The target was a PqqD family protein from Enterococcus, or possibly one domain of it. Its site combined strand residues and neighbouring loops with helical surfaces bearing both hydrophobic and acidic side chains. The binder was a 118-residue nanobody, numbered sequentially along its chain rather than by an antibody scheme. All structures and binding effects were computed, not measured.

Target sequence: MRLNGELAYEKLGNDLYLSLNDEIYLLDNEVSIYIFELLKTNVALSHVKEKVLIRFADSGDYSNEEKEKYITEFISDLINNQILLQDQVNQ

Starting nanobody: QVQLVQSGGGLVQAGGSLRLSCAASVRSLSGYTMGWYRQAPGKQRELVADILPFGRTNYADSGKGRFTISRDNAKNTVYLQMNRLKPEDTAVYYCHAKPRIRRGNPAWGQGTQVTVSS

Structure prediction before any mutation:
């Protein structure tokens, strides 16, 4: 998985602004921003899950299953908006 | 589009308690930052409390120690428990929801009047 080469982004305060195809998106929570930072390199989903579960291990209100669901749904959102590109089939 | 339906407001005497509820039309609240703002007559809308993904909470100083935000993921509902209410807590309380990635404005509930009599 890799970021779209046409994506522009800028961190302003505690928020991350993304721009692609004349659309502006906002990431305004630490979990989504951390995932995005990992995605700046060409990485596998398993690597992203591993890093996120370690980084946020002390969030005792959420199970690892709930955290993984968040990660997979956020990644899907990025793919559906063409912010993140997959290296394989478009299913 | 997320739709938010609020309940639980009303009139209460100073020192009393109320619990506000906000039900969301989503599959899981765990992907959202949820919270409350309030607006008193003639004042700007201000943050009261929010709950972030993975459970981090933030409270405005005006309600810290008296207000508790929580969520019930099974009911897709977030709550604001307000204890030791004061007349200055009188306002319209608005629930809000912000998704994992946001375009445009956050979703808002319809508003719930809270009136605290002395």
């Amino acid at each position: 998985m890799r970021l779209n080469g046409e994506l522009a982004y800028e961190k302003l305060g505690n928020d991350l602004y993304l721009s692609l195809n004349d659309e502006i998106y906002l990431l305004d929570n630490e979990v989504s921003i951390y995932i995005f930072e990992l995605l700046k390199t060409n990485v596998a989903l398993s690597h992203v899950k591993e890093k996120v579960l370690i980084r946020f291990a002390d969030s005792g209100d959420y199970s690892n299953e709930e955290k993984e669901k968040y990660i997979t749904e956020f990644i899907s959102d990025l793919i559906n908006n063409q912010i993140l590109l997959q290296d394989q089939v478009n299913q | 589009q997320v739709q938010l339906v609020q309940s639980g407001g009303g009139l209460v005497q100073a020192g009393g308690s109320l619990r506000l509820s906000c039900a969301a039309s989503v599959r899981s609240l765990s992907g959202y930052t949820m919270g409350w703002y309030r607006q008193a007559p003639g004042k700007q809308r201000e943050l009261v409390a929010d709950i972030l993904p993975f459970g981090r909470t933030n409270y405005a100083d005006s309600g810290k120690g008296r207000f508790t935000i929580s969520r019930d993921n099974a009911k897709n509902t977030v709550y604001l428990q307000m204890n030791r209410l004061k007349p200055e807590d009188t306002a319209v309380y608005y629930c809000h929801a912000k998704p994992r990635i946001r375009r445009g404005n956050p979703a808002w509930g319809q508003g719930t009047q809270v009136t605290v009599s002395s």

## Candidate 1: positions 31 and 99

The nanobody received valine in place of Gly31 in CDR1 and lysine in place of Pro99 in CDR3. The old residues only grazed target Tyr70 and Asp28, respectively. The complex was predicted to form far less readily. No reliable pose emerged. Glycine and proline both shape backbones, so a loop may have been disturbed.

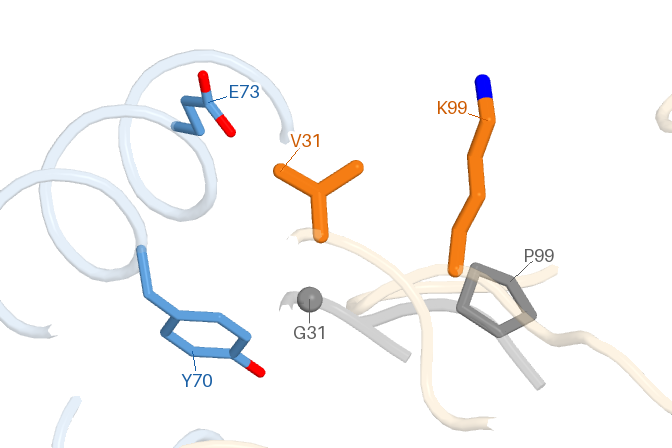
Valine at 31 and lysine at 99 are shown with target Tyr70 and Glu73, with old side chains gray, new ones orange and target residues blue. These views use one predicted model apiece and draw its polar contacts as dashes; the text goes by what most predictions agree on, which may be fewer bonds.

## Candidate 2: positions 30 and 54

Leucine went in place of Ser30, whose backbone hydrogen-bonded to target Tyr62, and arginine in place of Phe54. This CDR2 ring lay against target Val31, Phe56, Tyr62, Lys67 and Tyr70. In silico, affinity fell sharply. The binding mode was unresolved, though a charge would plausibly suit that largely hydrophobic pocket poorly.

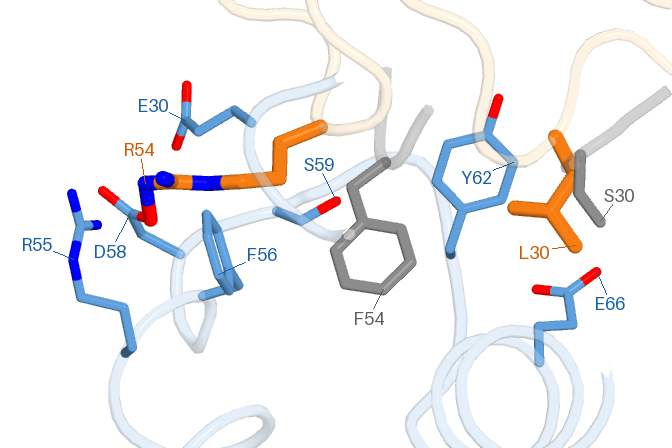
Leucine at 30 and arginine at 54 are shown with target Glu30, Phe56, Tyr62 and Glu66.

## Candidate 3: positions 54 and 100

Glycine stood in place of Phe54, the pocket residue, and asparagine in place of Arg100. That CDR3 arginine formed salt bridges with target Glu73 and Asp77, rested on Tyr70 and Phe74, and hydrogen-bonded through its backbone to Ser32. The swap was predicted to leave a much weaker binder. It could not be placed with confidence, perhaps because glycine emptied the pocket, although either substitution could have contributed.

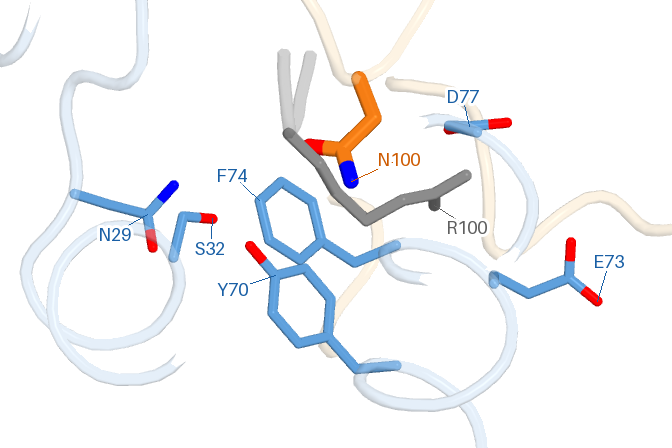
Asparagine at 100 is shown with target Tyr70, Glu73, Phe74 and Asp77.

## Candidate 4: positions 55 and 100

This candidate had alanine in place of Gly55, which brushed target Asp61 and Tyr62, and tryptophan in place of the salt-bridging Arg100. The model expected essentially unaltered binding. Alanine met target Tyr62, while tryptophan lay against Val31, Ser32, Tyr70 and Phe74. New packing may have offset the lost salt bridges. The starting nanobody remained the best design so far.

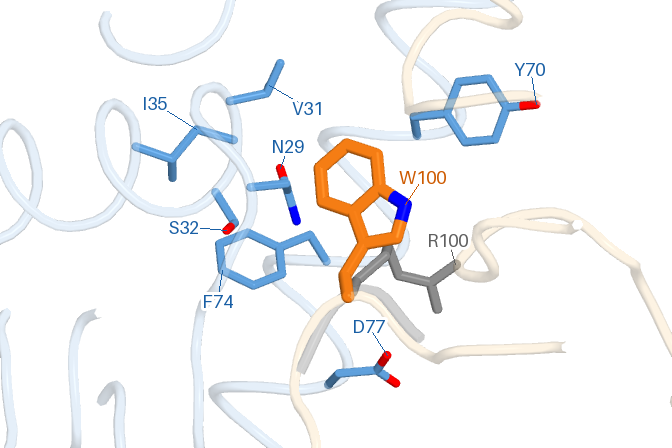
Tryptophan at 100 is shown with target Val31, Ser32, Tyr70 and Phe74.

## Candidate 5: positions 54 and 102

Tyrosine was put in place of Phe54 in the pocket, and asparagine in place of Arg102, which paired with target Asp28 and made a backbone-to-backbone hydrogen bond with Leu26. The computed verdict was greatly reduced binding. With no dependable pose, the added hydroxyl and the removed charge were both possible causes.

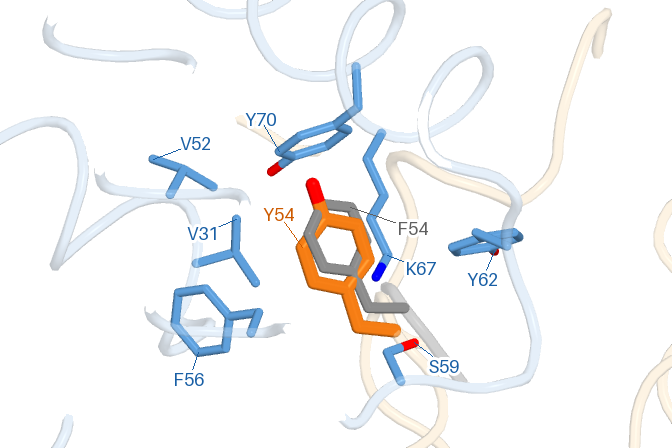
Tyrosine at 54 is shown with target Val31, Val52, Phe56, Tyr62 and Tyr70.

## Candidate 6: positions 54 and 101

The substitutions were leucine in place of the pocket-bound Phe54 and tryptophan in place of Ile101, which contacted target Tyr25, Leu27 and Asp77. In summary, the prediction was a major setback. No convincing complex was obtained. Leucine may have underfilled one hydrophobic site, or tryptophan overfilled the other.

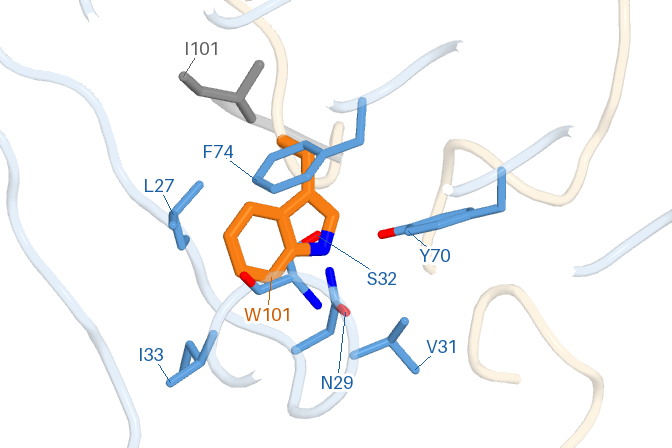
Tryptophan at 101, laid onto the earlier design's pose, is shown with target Leu27, Val31, Tyr70 and Phe74.

## Candidate 7: positions 31 and 56

Leucine went in place of Gly31, at the edge of target Tyr70, and glycine in place of Arg56, the CDR2 salt-bridge partner of target Glu30. The complex was expected to form less readily. Leucine settled against Tyr70, but glycine made no lasting contact. Losing the ion pair may have outweighed the added packing.

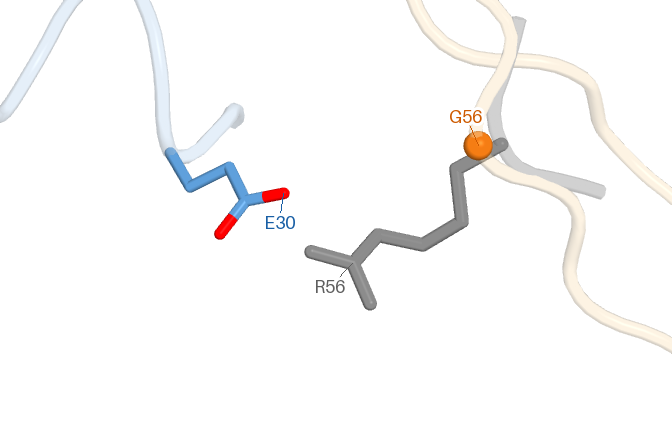
Glycine at 56 is shown with target Glu30.

## Candidate 8: position 54

The sole substitution was tyrosine in place of Phe54, whose neighbours included target Val31, Phe56 and Tyr70. Computed affinity dropped steeply. No trustworthy pose was found. A single hydroxyl was thus enough for a large predicted loss, probably because the pocket lacked room or a hydrogen-bond partner for it. This could also account for candidate 5.

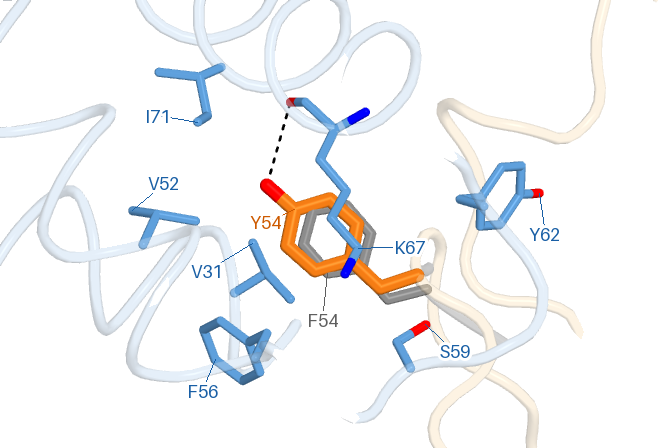
Tyrosine at 54 is shown with target Val31, Val52, Phe56 and Ile71.

## Candidate 9: positions 30 and 100

Glycine stood in place of Ser30, beside target Tyr62, and leucine in place of Arg100, which bridged to target Glu73 and Asp77. The exchange gave a weaker binder in the model. Its pose was uncertain, so contacts could not explain the loss, and the starting nanobody was kept.

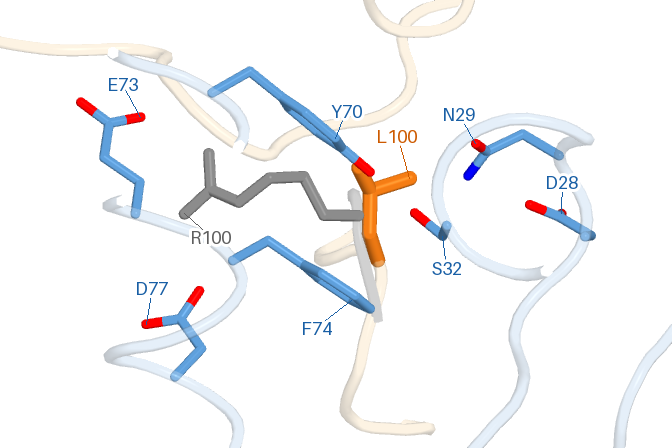
Leucine at 100 is shown with target Tyr70, Glu73, Phe74 and Asp77.

## Candidate 10: positions 100 and 101

CDR3 received serine in place of Arg100, the partner of target Glu73 and Asp77, and leucine in place of Ile101, which lay on target Tyr25, Leu27 and Asp77. The model expected improved binding. Serine hydrogen-bonded to target Asn29 and Tyr70, while leucine kept isoleucine's contacts and added Phe74, Leu78 and Ile83. Closer polar and hydrophobic fit apparently outweighed the salt bridges, though neither substitution was tested alone. Both were carried forward in the best design so far.

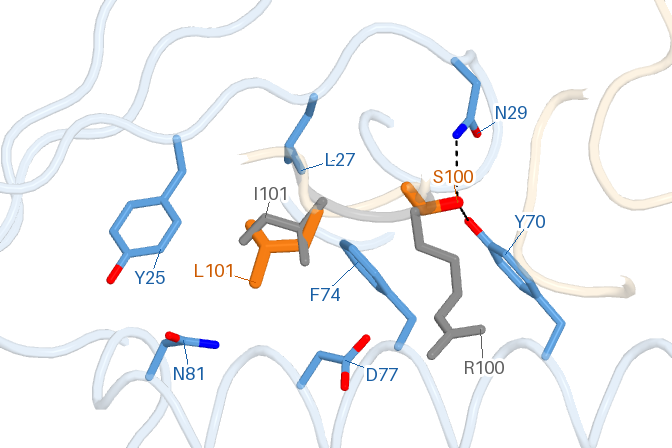
Serine at 100 and leucine at 101 are shown with target Tyr25, Leu27, Asn29, Tyr70 and Phe74.

## Candidate 11: position 33

Valine was put in place of Thr33, a CDR1 residue that scarcely reached target Asn29. The predicted verdict was reduced binding. Valine packed against Asn29, but nanobody Pro53 lost that contact and Leu101 left target Leu27. Despite small gains in CDR2, exchanging a hydroxyl for a methyl seemed to shift the loops unfavourably.

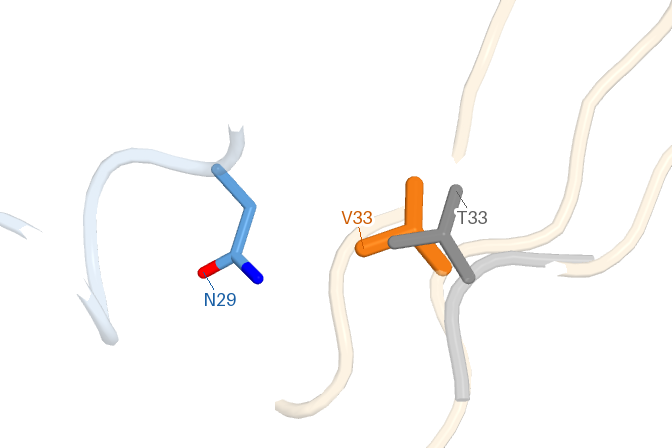
Valine at 33 is shown with target Asn29.

## Candidate 12: position 30

Arginine went in place of Ser30, which by now only skimmed target Tyr62, Tyr70 and Glu73. The prediction amounted to a large improvement. Arginine formed a salt bridge with Glu73, lay along target Tyr62, Lys69 and Tyr70, and hydrogen-bonded to Tyr62 through its backbone. Its reach and charge probably suited the acid vacated by nanobody Arg100, despite the like charge of Lys69 nearby. This became the best design so far.

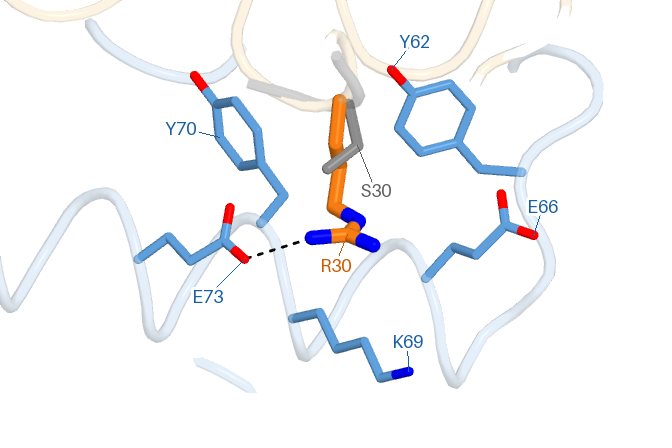
Arginine at 30 is shown with target Tyr62, Glu66, Lys69, Tyr70 and Glu73.

## Candidate 13: positions 54 and 103

This candidate had methionine in place of Phe54, which filled the pocket, and threonine in place of Arg103, which rested on target Tyr25. The complex was predicted to form less readily. Threonine still met Tyr25, whereas methionine lost target Phe56, Ser59 and Tyr62, and nanobody Arg30 also left Tyr62. Poorer pocket filling was the likelier cause.

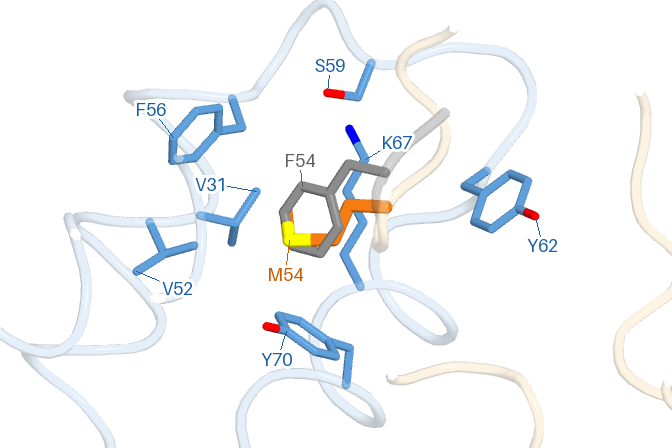
Methionine at 54 is shown with target Val31, Val52, Phe56, Tyr62 and Tyr70.

## Candidate 14: positions 30 and 53

Serine returned in place of Arg30, the partner of target Glu73, and valine went in place of Pro53, a CDR2 residue touching target Asn29 and Tyr70. In silico, affinity declined. Valine contacted target Val31 and Tyr70, but serine hardly reached the helix. Given candidate 12, removing the arginine probably explained the loss.

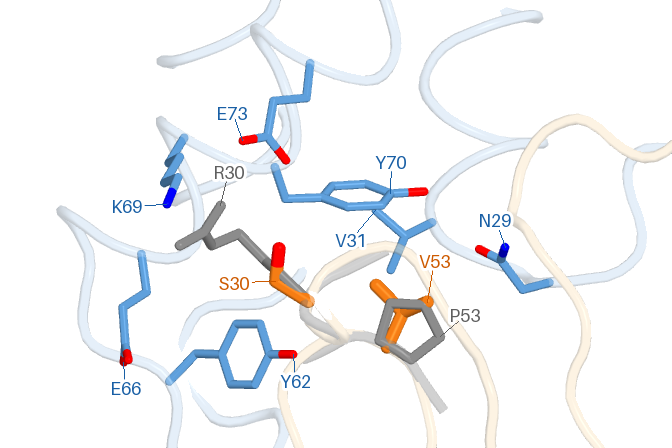
Serine at 30 and valine at 53 are shown with target Asn29, Val31, Tyr70 and Glu73.

## Candidate 15: positions 56 and 101

Tyrosine stood in place of Arg56, which paired with target Glu30, and phenylalanine in place of Leu101, which nestled among target Tyr25, Leu27, Asp77, Leu78 and Ile83. The result was predicted to be a weaker binder. Tyrosine turned to target Phe56 and Ser59, while phenylalanine added Phe74 and Asn81. The extra packing may not have repaid the lost salt bridge, or the ring may have been too bulky.

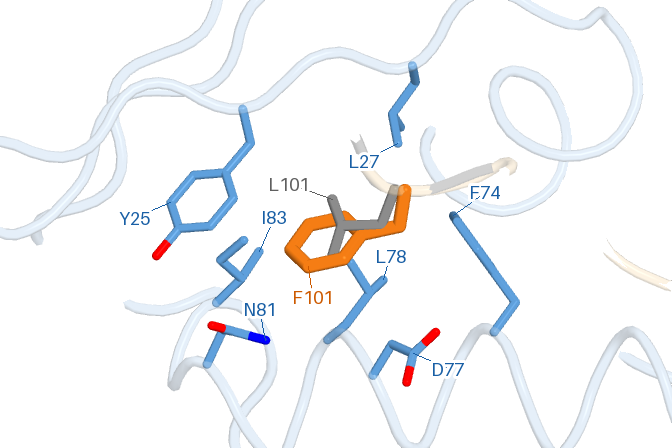
Phenylalanine at 101 is shown with target Tyr25, Leu27, Phe74, Leu78 and Ile83.

## Candidate 16: position 100

Lysine was put in place of Ser100, which hydrogen-bonded to target Asn29 and Tyr70. The model expected greatly diminished binding. Lysine gained a salt bridge with target Glu73 but gave up those hydrogen bonds, while nanobody Arg30 lost target Tyr70 and Leu101 lost Leu27. With Arg30 already engaging Glu73, a second long cation probably crowded the site.

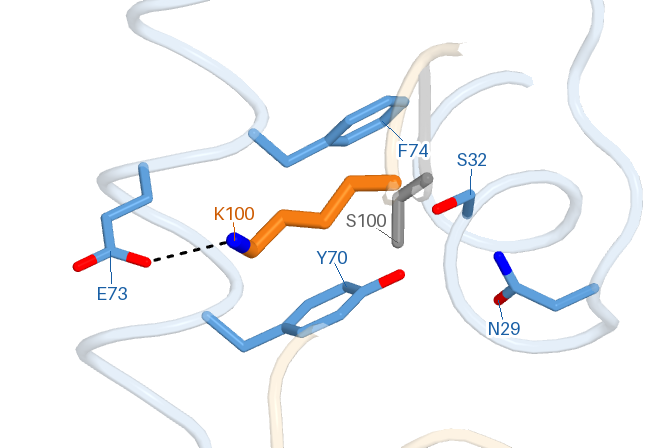
Lysine at 100 is shown with target Asn29, Ser32, Tyr70, Glu73 and Phe74.

## Candidate 17: positions 31 and 53

The nanobody received leucine in place of Gly31, which made only glancing contact with target Tyr70, and valine in place of Pro53, which touched target Asn29 and Tyr70. The computed verdict was improved binding. Leucine covered target Tyr70, Glu73 and Phe74, and valine met Val31 and Tyr70. Nanobody Ser28 gained a hydrogen bond to Glu73, although Arg30 and Phe54 left target Tyr62. Fuller burial of Tyr70 was a plausible reason, and both substitutions were kept. Each had appeared earlier beside the removal of an arginine, which may have masked any benefit.

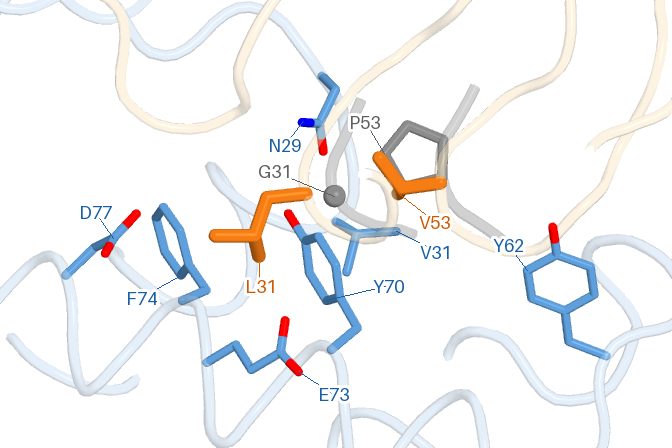
Leucine at 31 and valine at 53 are shown with target Val31, Tyr70, Glu73 and Phe74.

## What the predictions favor

Candidate 17 was the best design overall, with a confidently modelled interface and predicted binding far better than at the start. It carried Arg30, Leu31, Val53, Ser100 and Leu101 as its substitutions.

Final nanobody: QVQLVQSGGGLVQAGGSLRLSCAASVRSLRLYTMGWYRQAPGKQRELVADILVFGRTNYADSGKGRFTISRDNAKNTVYLQMNRLKPEDTAVYYCHAKPSLRRGNPAWGQGTQVTVSS

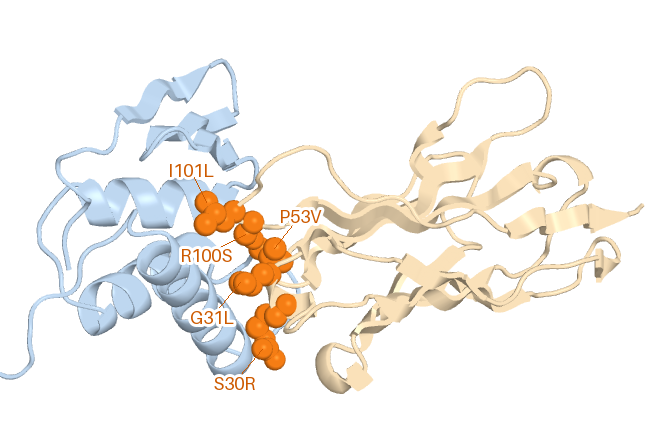
The final complex is shown with the target pale blue, the nanobody pale orange and side chains that differ from the start as orange spheres.

The predictions favored hydrophobic coverage bordered by well-placed positive charges. At nanobody position 54, phenylalanine suited the pocket formed by target Val31, Val52, Phe56, Lys67 and Tyr70. Aliphatic residues at 31 and 53 enclosed Tyr70, and leucine at 101 fitted among target Tyr25, Leu27, Leu78 and Ile83. Small, polar serine at 100 supplied hydrogen bonds to target Asn29 and Tyr70. Arginine at 30 engaged target Glu66 and Glu73, while nanobody Lys98 and Arg102 paired with target Asp28, and the Arg102 backbone bonded to the strand at target Leu26.

The clearest things to avoid were tyrosine at 54, valine at 33 and lysine at 100 alongside Arg30. Every candidate that replaced Phe54 or Arg56 was predicted to bind less well, although Arg56 was changed only in pairs and was not among the final contacts.